# Shaping a nanobody against ribosomal protein uL13

Our target is uL13, a protein of the large ribosomal subunit, from Brucella abortus. The site we are looking at spans strands, loops and helices, and mixes acidic side chains with small hydrophobic patches.

Here is the target sequence: MATFSQKPAEVVKKWVLIDAEGLVVGRLASLVANRLRGKHKATFTPHVDDGDNVIIINADKVVLTGKKYTDKKYYWHTGHPGGIKERTARQILEGRFPERVLEKAIERMIPRGPLGRRQMKNLRVNAGPNHQHEAQQPEVLDVAALNRKNKGNA

And here is the starting nanobody: AVQLQASGGGFVQPGGSLRLSCAASGFTVFYYSVGWFRQAPGKEREFVSAIRALRGTTYYADSVKGRFTISRDNSKNTVYLQMNSLRAEDTATYYCAARSGSRAKLESESEYDYWGQGTQVTVSS

The predicted pose of the binder on its target:
């Protein structure tokens, strides 16, 4: 844990942009979740919304390894008796809203509660190359380069 | 509709310079990787240079390194190829091409989804 504790008014949130094309869902989701929670910062303060605003483009072009494309399942509450529907990653990626694979993977890594819901509002996940946050001049984060540095001997 | 317009070709003496333009419409060039390819008569189309989406990392074929410079002007939605120290072997039709996103082998023409019409560059005394 860092020895520094930020007050909410002192938090400076960056805007970061990530191109998700070709990135493995699980690894990308973990990195994004840490950014939303602020765990990447030396000033990380667990009870404060001190993470970044994260924009993701090309979320429809993420990859899953092995048989996860057909076998990995995601769940939603429906509001009906029985309550939960499931879809495979393939079903989602081939459907109307393919970006939801990555969005759901990230959501599952954010603790539930008011802070987590606020952190999820700082996430913007887009299919295709465009987003609506050009005015914020987001800093491009090269996730592929970071993954290369973190490769083990596998 | 995504469209690319290549222009700026012409006749030039060896050692001369030309600046090619690839004007984009129907998309914002910042989010696309853009490449230049060239094809001389009777030869296969070959990679010249590319600029990667987002950060704008630049790439050059060995035959043009140090002589050509690719750049991007987001305010004009245009990619440029500044060609200096031109040689007879640079004579070709030059094409610009684009694909969305930053995750491609930019030397490979099969990675590009959209192609402009060519502009002729002729280097002759």
């Amino acid at each position: 844990m860092a020895t520094f504790s930020q007050k909410p008014a002192e938090v400076v949130k960056k805007w970061v942009l990530i191109d998700a094309e070709g990135l493995v869902v699980g690894r990308l989701a973990s990195l994004v979740a840490n950014r939303l929670r602020g765990k990447h910062k030396a000033t990380f303060t667990p009870h404060v919304d001190d993470g970044d605003n994260v924009i993701i483009i090309n979320a429809d072009k993420v990859v899953l390894t092995g048989k996860k494309y057909t076998d990995k399942k995601y769940y939603w509450h429906t509001g009906h008796p029985g309550g939960i529907k499931e879809r495979t990653a393939r079903q989602i990626l081939e459907g109307r809203f393919p970006e939801r694979v990555l969005e759901k993977a990230i959501e599952r890594m954010i603790p539930r509660g008011p802070l987590g819901r606020r952190q999820m509002k700082n996430l913007r996940v887009n299919a295709g190359p465009n987003h609506q946050h050009e005015a914020q001049q987001p800093e491009v984060l090269d996730v592929a380069a970071l993954n290369r540095k973190n490769k083990g001997n596998a | 509709a995504v469209q690319l317009q290549a222009s700026g070709g012409g006749f030039v003496q060896p050692g001369g310079s030309l600046r090619l333009s690839c004007a984009a419409s129907g998309f914002t060039v910042f989010y696309y990787s853009v490449g230049w390819f060239r094809q001389a008569p009777g030869k296969e189309r070959e990679f010249v240079s590319a600029i990667r989406a987002l950060r704008g990392t630049t790439y050059y074929a060995d035959s043009v390194k140090g002589r050509f410079t690719i750049s991007r002007d987001n305010s004009k939605n245009t990619v440029y190829l500044q060609m200096n120290s031109l040689r007879a072997e640079d004579t070709a039709t030059y094409y610009c091409a684009a694909r969305s996103g930053s995750r491609a082998k930019l030397e490979s023409e099969s990675e590009y989804d959209y192609w402009g019409q060519g502009t002729q560059v002729t280097v002759s005394s």

Numbering runs sequentially along each chain and follows no antibody scheme. Every structure and binding effect here is computed, not measured.

At the start, the binder's CDR1 puts Tyr31 against target His131 and Glu134, and CDR2 lays Leu54 and Arg55 over target Val140. From CDR3, Arg99 forms a salt bridge with target Glu21, and Ser102 hydrogen-bonds to target Asp19. All substitutions are in the binder, and each variant builds on the best design so far, which we call the template.

## Arg55Ile and Ser100Phe

Introducing Arg55Ile and Ser100Phe lowers the binder's predicted affinity. In the template, Arg55 hydrogen-bonds to the backbone of target Val140, and Ser100 to target Lys61. Neither new side chain can do that, but the variant cannot be placed reliably, so the cause stays open.

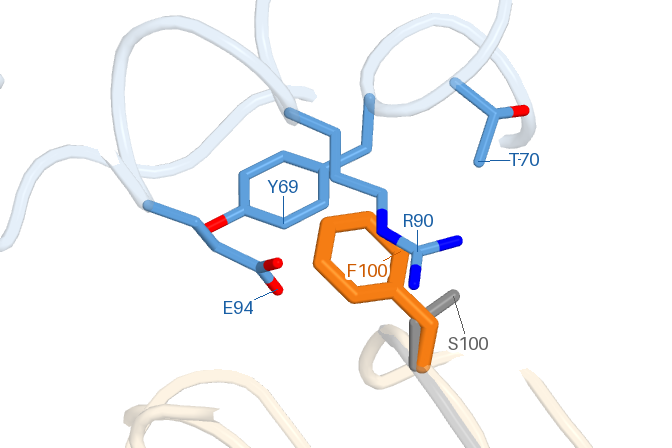
Ser100Phe near target Tyr69, Thr70, Arg90 and Glu94, with the old binder overlaid on the new pose, the old side chain gray, the new one orange and target residues blue. Throughout, dashed lines are the polar contacts of just the one model drawn; some don't hold up in repeat predictions, and the text doesn't count them.

## Arg55Val and Arg103Leu

The binder with Arg55Val and Arg103Leu is predicted to underperform the template. Both arginines contact target Asp142, Arg103 through a salt bridge. Their replacements offer neither charge nor hydrogen bonds, which may matter, though we have no trustworthy structure to check.

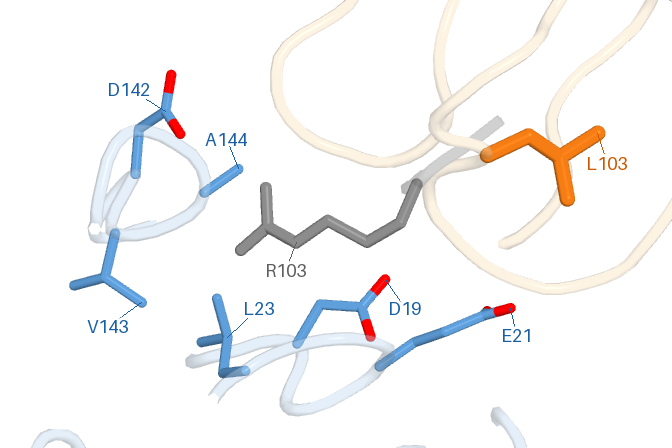
Arg103Leu beside target Asp19, Glu21, Leu23 and Asp142.

## Tyr31Phe and Gly101His

With Tyr31Phe and Gly101His, computed binding goes down. Tyr31 hydrogen-bonds to target His131 and Glu134, and phenylalanine lacks its hydroxyl. Gly101 grazes target Asp19, Glu21 and Asn58, where a ring might not fit. The new pose is uncertain, and either change could be responsible.

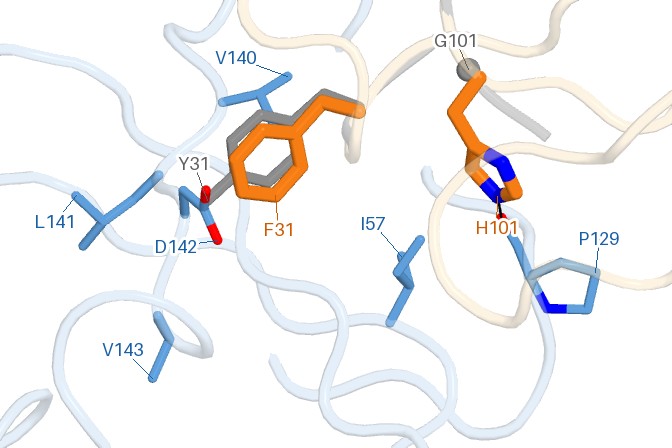
Tyr31Phe and Gly101His with target Ile57, Pro129, Val140 and Asp142, the old binder overlaid on the new pose.

## Lys105Tyr

Lys105Tyr renders the binder less potent in predicted binding. Lys105 has no lasting contact with the target, and the variant finds no convincing position, so the contacts do not explain this loss.

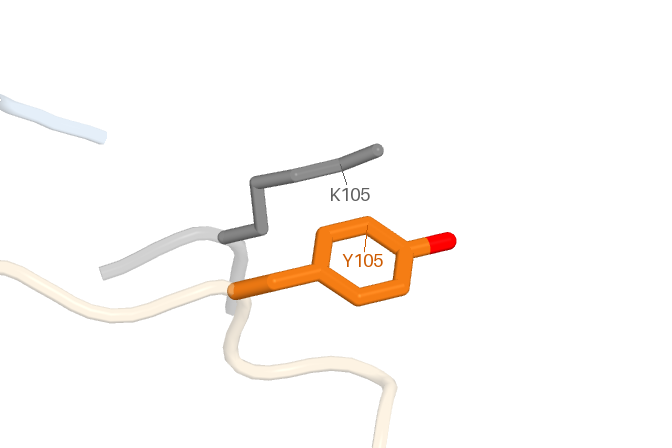
Lys105Tyr, with no target residue near enough to draw.

## Tyr32Trp, Arg55Val, Ser100His and Arg103Leu

Introducing Tyr32Trp, Arg55Val, Ser100His and Arg103Leu lowers modelled affinity. Tyr32 and Ser100 both rest on target Pro129, so enlarging them may crowd it, while the arginines that reach target Asp142 are removed. With the pose unresolved, we cannot separate these effects.

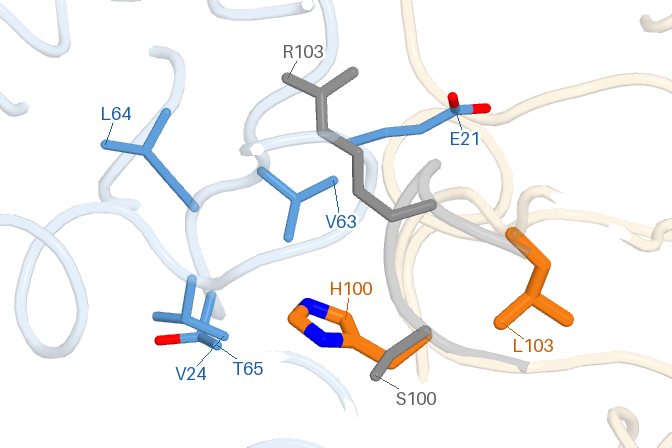
Ser100His and Arg103Leu with target Glu21, Val24, Val63 and Thr65, the old binder overlaid on the new pose.

## Arg55Tyr and Gly101Arg

The binder with Arg55Tyr and Gly101Arg is expected to underperform the template. Arginine might seem suited to target Asp19 and Glu21, but there may be little room where Gly101 sits. Arg55, with its bond to target Val140, is replaced too, and no dependable pose emerges.

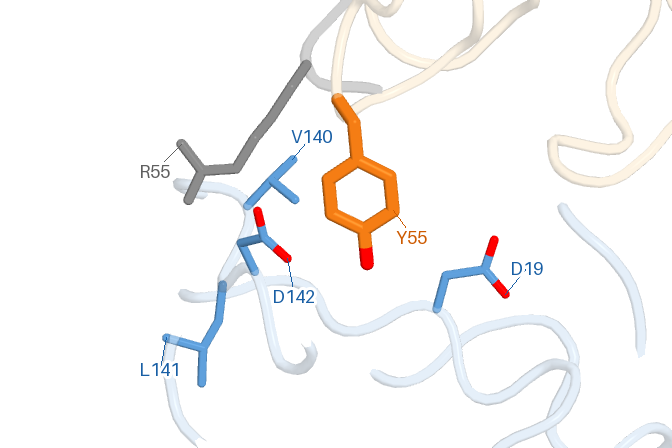
Arg55Tyr beside target Asp19, Val140, Leu141 and Asp142.

## Arg55Lys and Gly101His

For Arg55Lys with Gly101His, predicted binding goes down. Lysine keeps the positive charge that lies near target Asp142 in the template, while histidine again adds bulk in place of glycine. Crowding is plausible, but the new contacts are unknown.

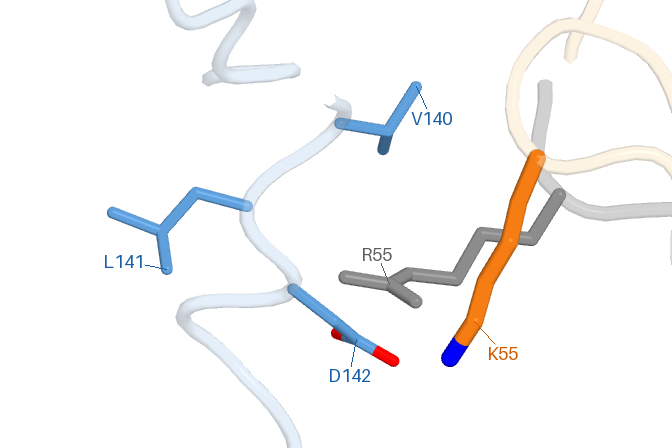
Arg55Lys beside target Val140, Leu141 and Asp142.

## Arg55Leu and Ser100Ala

Arg55Leu and Ser100Ala render the binder more potent in modelled binding. Leu55 lies against target Val140 and Asp142, Ala100 stays on target Pro129, and the binder's Tyr31 gains contact with target Ile57. The hydrogen bonds to target Val140 and Lys61 disappear, so a good nonpolar fit on valine and proline seems to outweigh them. This becomes our template.

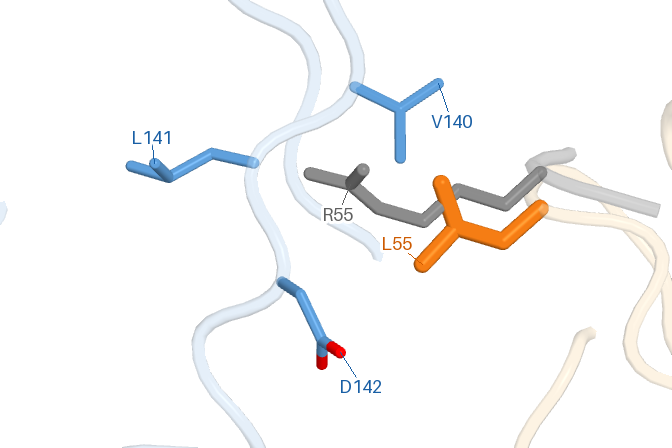
Arg55Leu beside target Val140, Leu141 and Asp142.

## Lys105Asn and Ser108Asp

Introducing Lys105Asn and Ser108Asp lowers predicted affinity. Lys105 only brushes target Asn153, and Ser108 has no stable partner. The variant's placement is unclear, and these contacts offer little explanation.

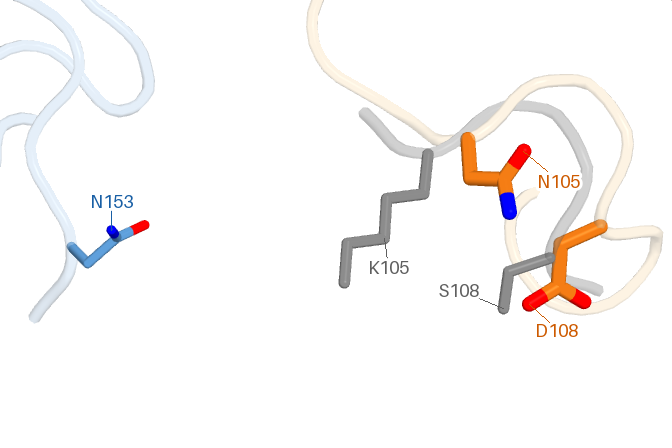
Lys105Asn and Ser108Asp with target Asn153.

## Thr57Glu and Arg103Asn

The binder with Thr57Glu and Arg103Asn is predicted to outbind the template. Where Thr57 has no steady partner, Glu57 forms a salt bridge with target Arg148, despite sitting near the acidic target Asp142. Asn103 keeps the hydrogen bonds to the backbone of target Asp19 and Glu21, and shifts its packing from target Glu21 to Ala144. A short amide apparently suffices here.

Elsewhere, the binder's Arg52 meets target Arg148, like charges notwithstanding, and its Leu54 leaves target Asp19. We carry both substitutions forward.

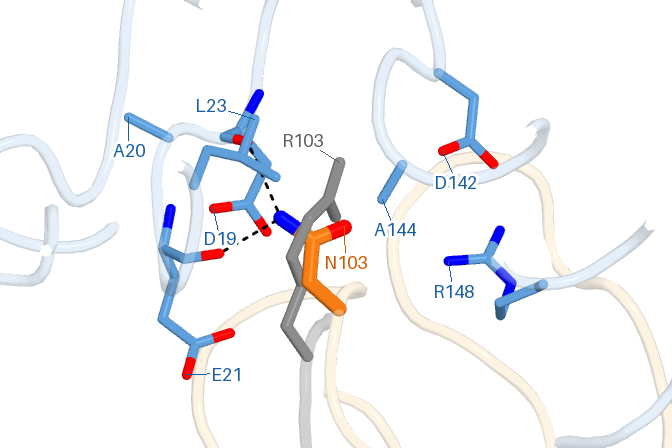
Arg103Asn among target Asp19, Glu21, Asp142, Ala144 and Arg148.

## Thr28Arg, Val34Thr, Lys105Tyr and Glu107Leu

With Thr28Arg, Val34Thr, Lys105Tyr and Glu107Leu, computed binding goes up. Arg28 makes a new salt bridge with target Glu134, and Tyr105 settles on target Ala154, which lysine only skims. Leu107 lightly touches that alanine, Thr34 stays out of contact, and Glu57 moves clear of target Asp142.

Remember that Lys105Tyr alone loses on the starting design, so either its value depends on context or its companions compensate. All four enter the template.

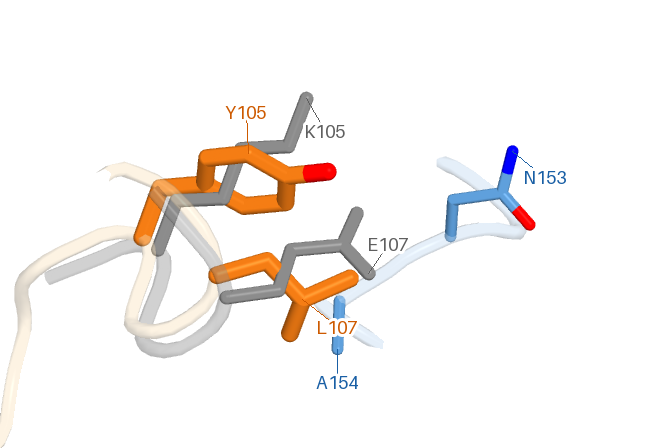
Lys105Tyr and Glu107Leu beside target Asn153 and Ala154.

## Tyr105Ile and Leu107Glu

Tyr105Ile and Leu107Glu render the binder less potent in predicted binding. Both positions shift from target Ala154 toward Asn150, and the binder's Glu57 again approaches target Asp142. New contacts, from Phe30 to target Val140 and from Arg52 to target Asn150, apparently fail to compensate.

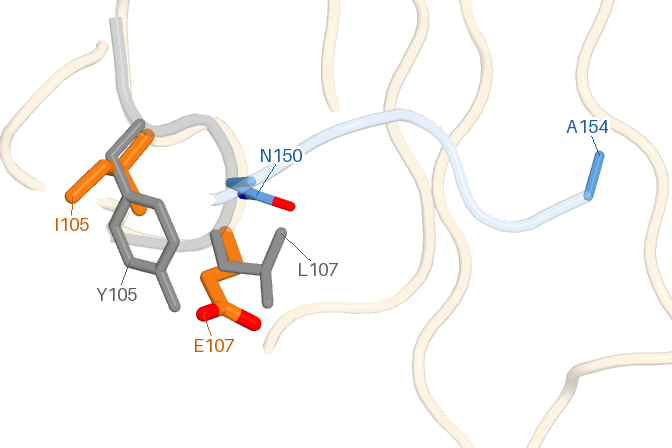
Tyr105Ile and Leu107Glu beside target Asn150 and Ala154.

## Tyr32Phe, Ala100Ser, Asn103Arg and Tyr105Asn

Introducing Tyr32Phe, Ala100Ser, Asn103Arg and Tyr105Asn lowers expected affinity. Phe32 stays on target Pro129, but Ser100 leaves it to hydrogen-bond with target Asn58. Arg103 gains packing on target Glu21 and Leu23 while losing the bond to the target's Asp19 backbone, and Asn105 moves from target Ala154 to Asn153. The binder's Arg28 also loses its salt bridge, so several causes are possible.

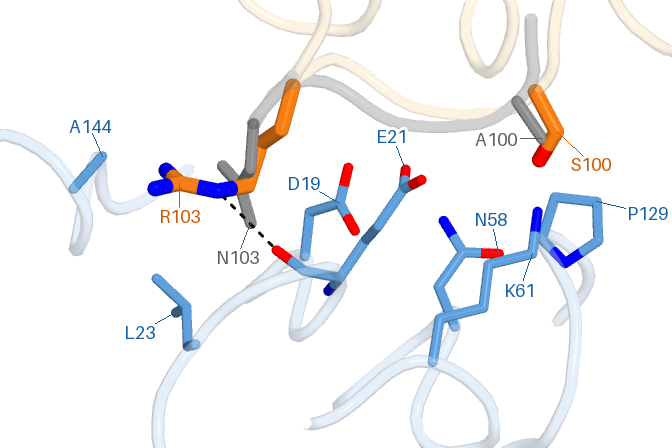
Asn103Arg and Ala100Ser among target Asp19, Glu21, Asn58, Pro129 and Ala144.

## Arg28Thr, Asn103Arg, Tyr105Asn and Glu111Ala

The binder with Arg28Thr, Asn103Arg, Tyr105Asn and Glu111Ala is predicted to fall far short of the template. Thr28 loses target Glu134, Asn105 loses target Ala154, and Arg103 gives up target Asp19 and Ala144 to lie along Glu21, Gly22 and Leu23. Binder position 111 is out of contact either way. Losses at several places probably add up.

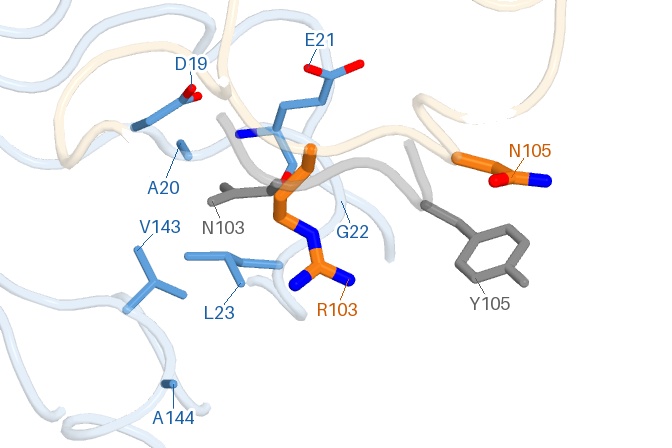
Asn103Arg and Tyr105Asn with target Asp19, Glu21, Gly22, Leu23 and Ala144.

## Tyr31His and Ala104Arg

For Tyr31His with Ala104Arg, modelled binding goes down sharply. Tyr31 both presses against and hydrogen-bonds to target His131 and Glu134, and the shorter histidine may not reach. Ala104 merely grazes target Glu21, but without a credible new pose we cannot rule out the arginine as the cause.

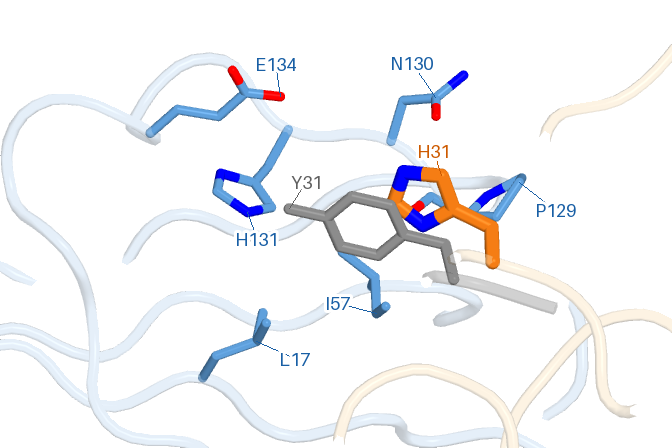
Tyr31His among target Ile57, Pro129, His131 and Glu134.

## Tyr31Gln, Gly101Asp, Asn103Tyr and Tyr105Leu

Tyr31Gln, Gly101Asp, Asn103Tyr and Tyr105Leu render the binder far less potent in predicted binding. They replace the ring on target His131, the asparagine at the target's backbone and the ring on target Ala154, and put an acid where target Asp19 could repel it. Any of these might hurt, and the resulting pose is undetermined.

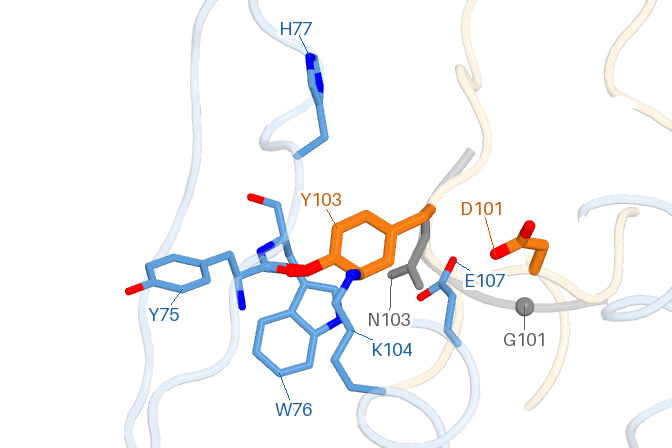
Asn103Tyr and Gly101Asp with target Tyr75, Trp76, His77 and Lys104, the old binder overlaid on the new pose.

## Glu111Met

Introducing Glu111Met slightly raises predicted affinity. Neither side chain holds a contact with the target, so the interface does not explain the small gain. Met111 joins the template.

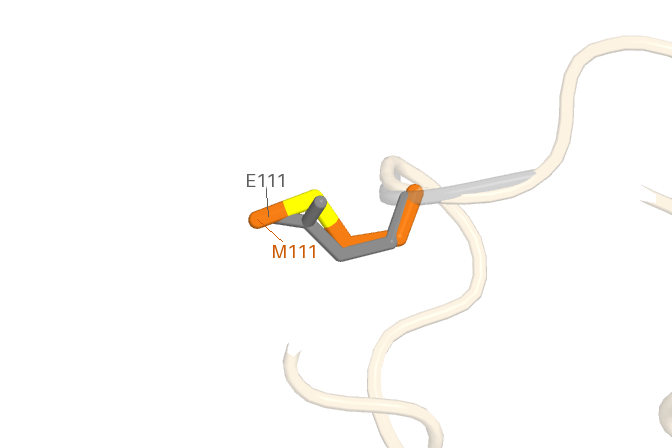
Glu111Met, with no target residue near enough to draw.

## Glu57Met

The binder with Glu57Met roughly matches the template in computed binding. The salt bridge to target Arg148 gives way to glancing contact with that residue and target Asp142. The bridge thus seems to add little, perhaps because the nearby aspartate offsets it. The template keeps Glu57.

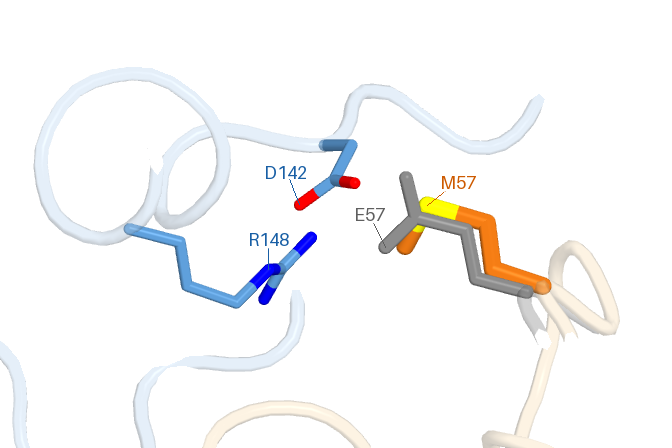
Glu57Met beside target Asp142 and Arg148.

## Leu55Arg

With Leu55Arg, predicted binding goes down. Arginine still lies on target Val140 and adds contact with target Asp142, but its original backbone hydrogen bond does not return. This lone substitution shows leucine is preferred to arginine here, plausibly because a nonpolar side chain better suits the valine.

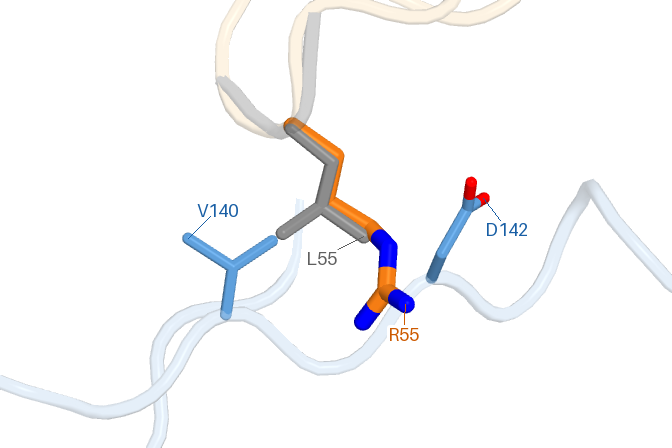
Leu55Arg beside target Val140 and Asp142.

## The best design and what the target wants

The best design carries Thr28Arg, Val34Thr, Arg55Leu, Thr57Glu, Ser100Ala, Arg103Asn, Lys105Tyr, Glu107Leu and Glu111Met. It is predicted to bind far better than the start, with moderate confidence in the modelled interface.

Here is its sequence: AVQLQASGGGFVQPGGSLRLSCAASGFRVFYYSTGWFRQAPGKEREFVSAIRALLGETYYADSVKGRFTISRDNSKNTVYLQMNSLRAEDTATYYCAARAGSNAYLLSESMYDYWGQGTQVTVSS

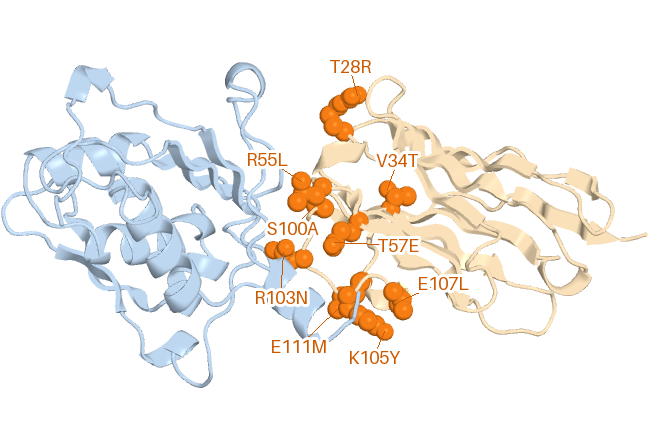
The whole final complex, with the target pale blue, the binder pale orange and side chains that differ from the start as orange spheres.

So what do the predictions favor? On the nonpolar patches, they favor binder Leu54 and Leu55 over target Val140, and Tyr32 and a small Ala100 on target Pro129. Binder Tyr59, Tyr105 and Leu107 gather around target Ala154, though Tyr105 appears in a gain only alongside other substitutions.

At the polar groups, the favored designs keep Tyr31 on target His131 and Glu134, and a compact Asn103 at the backbone of target Asp19 and Glu21. Binder Ser102 and Arg99 engage those same two acids, though no variant tests them. At binder position 57, glutamate and methionine serve about equally.

The predictions disfavor restoring the binder's Arg55. Every variant that replaces Tyr31, enlarges Gly101, puts a ring at position 100 or swaps Asn103 for something larger also loses, although always with other substitutions present. Acidic as this site is, the predictions favor side chains that fit it over simply adding positive charge.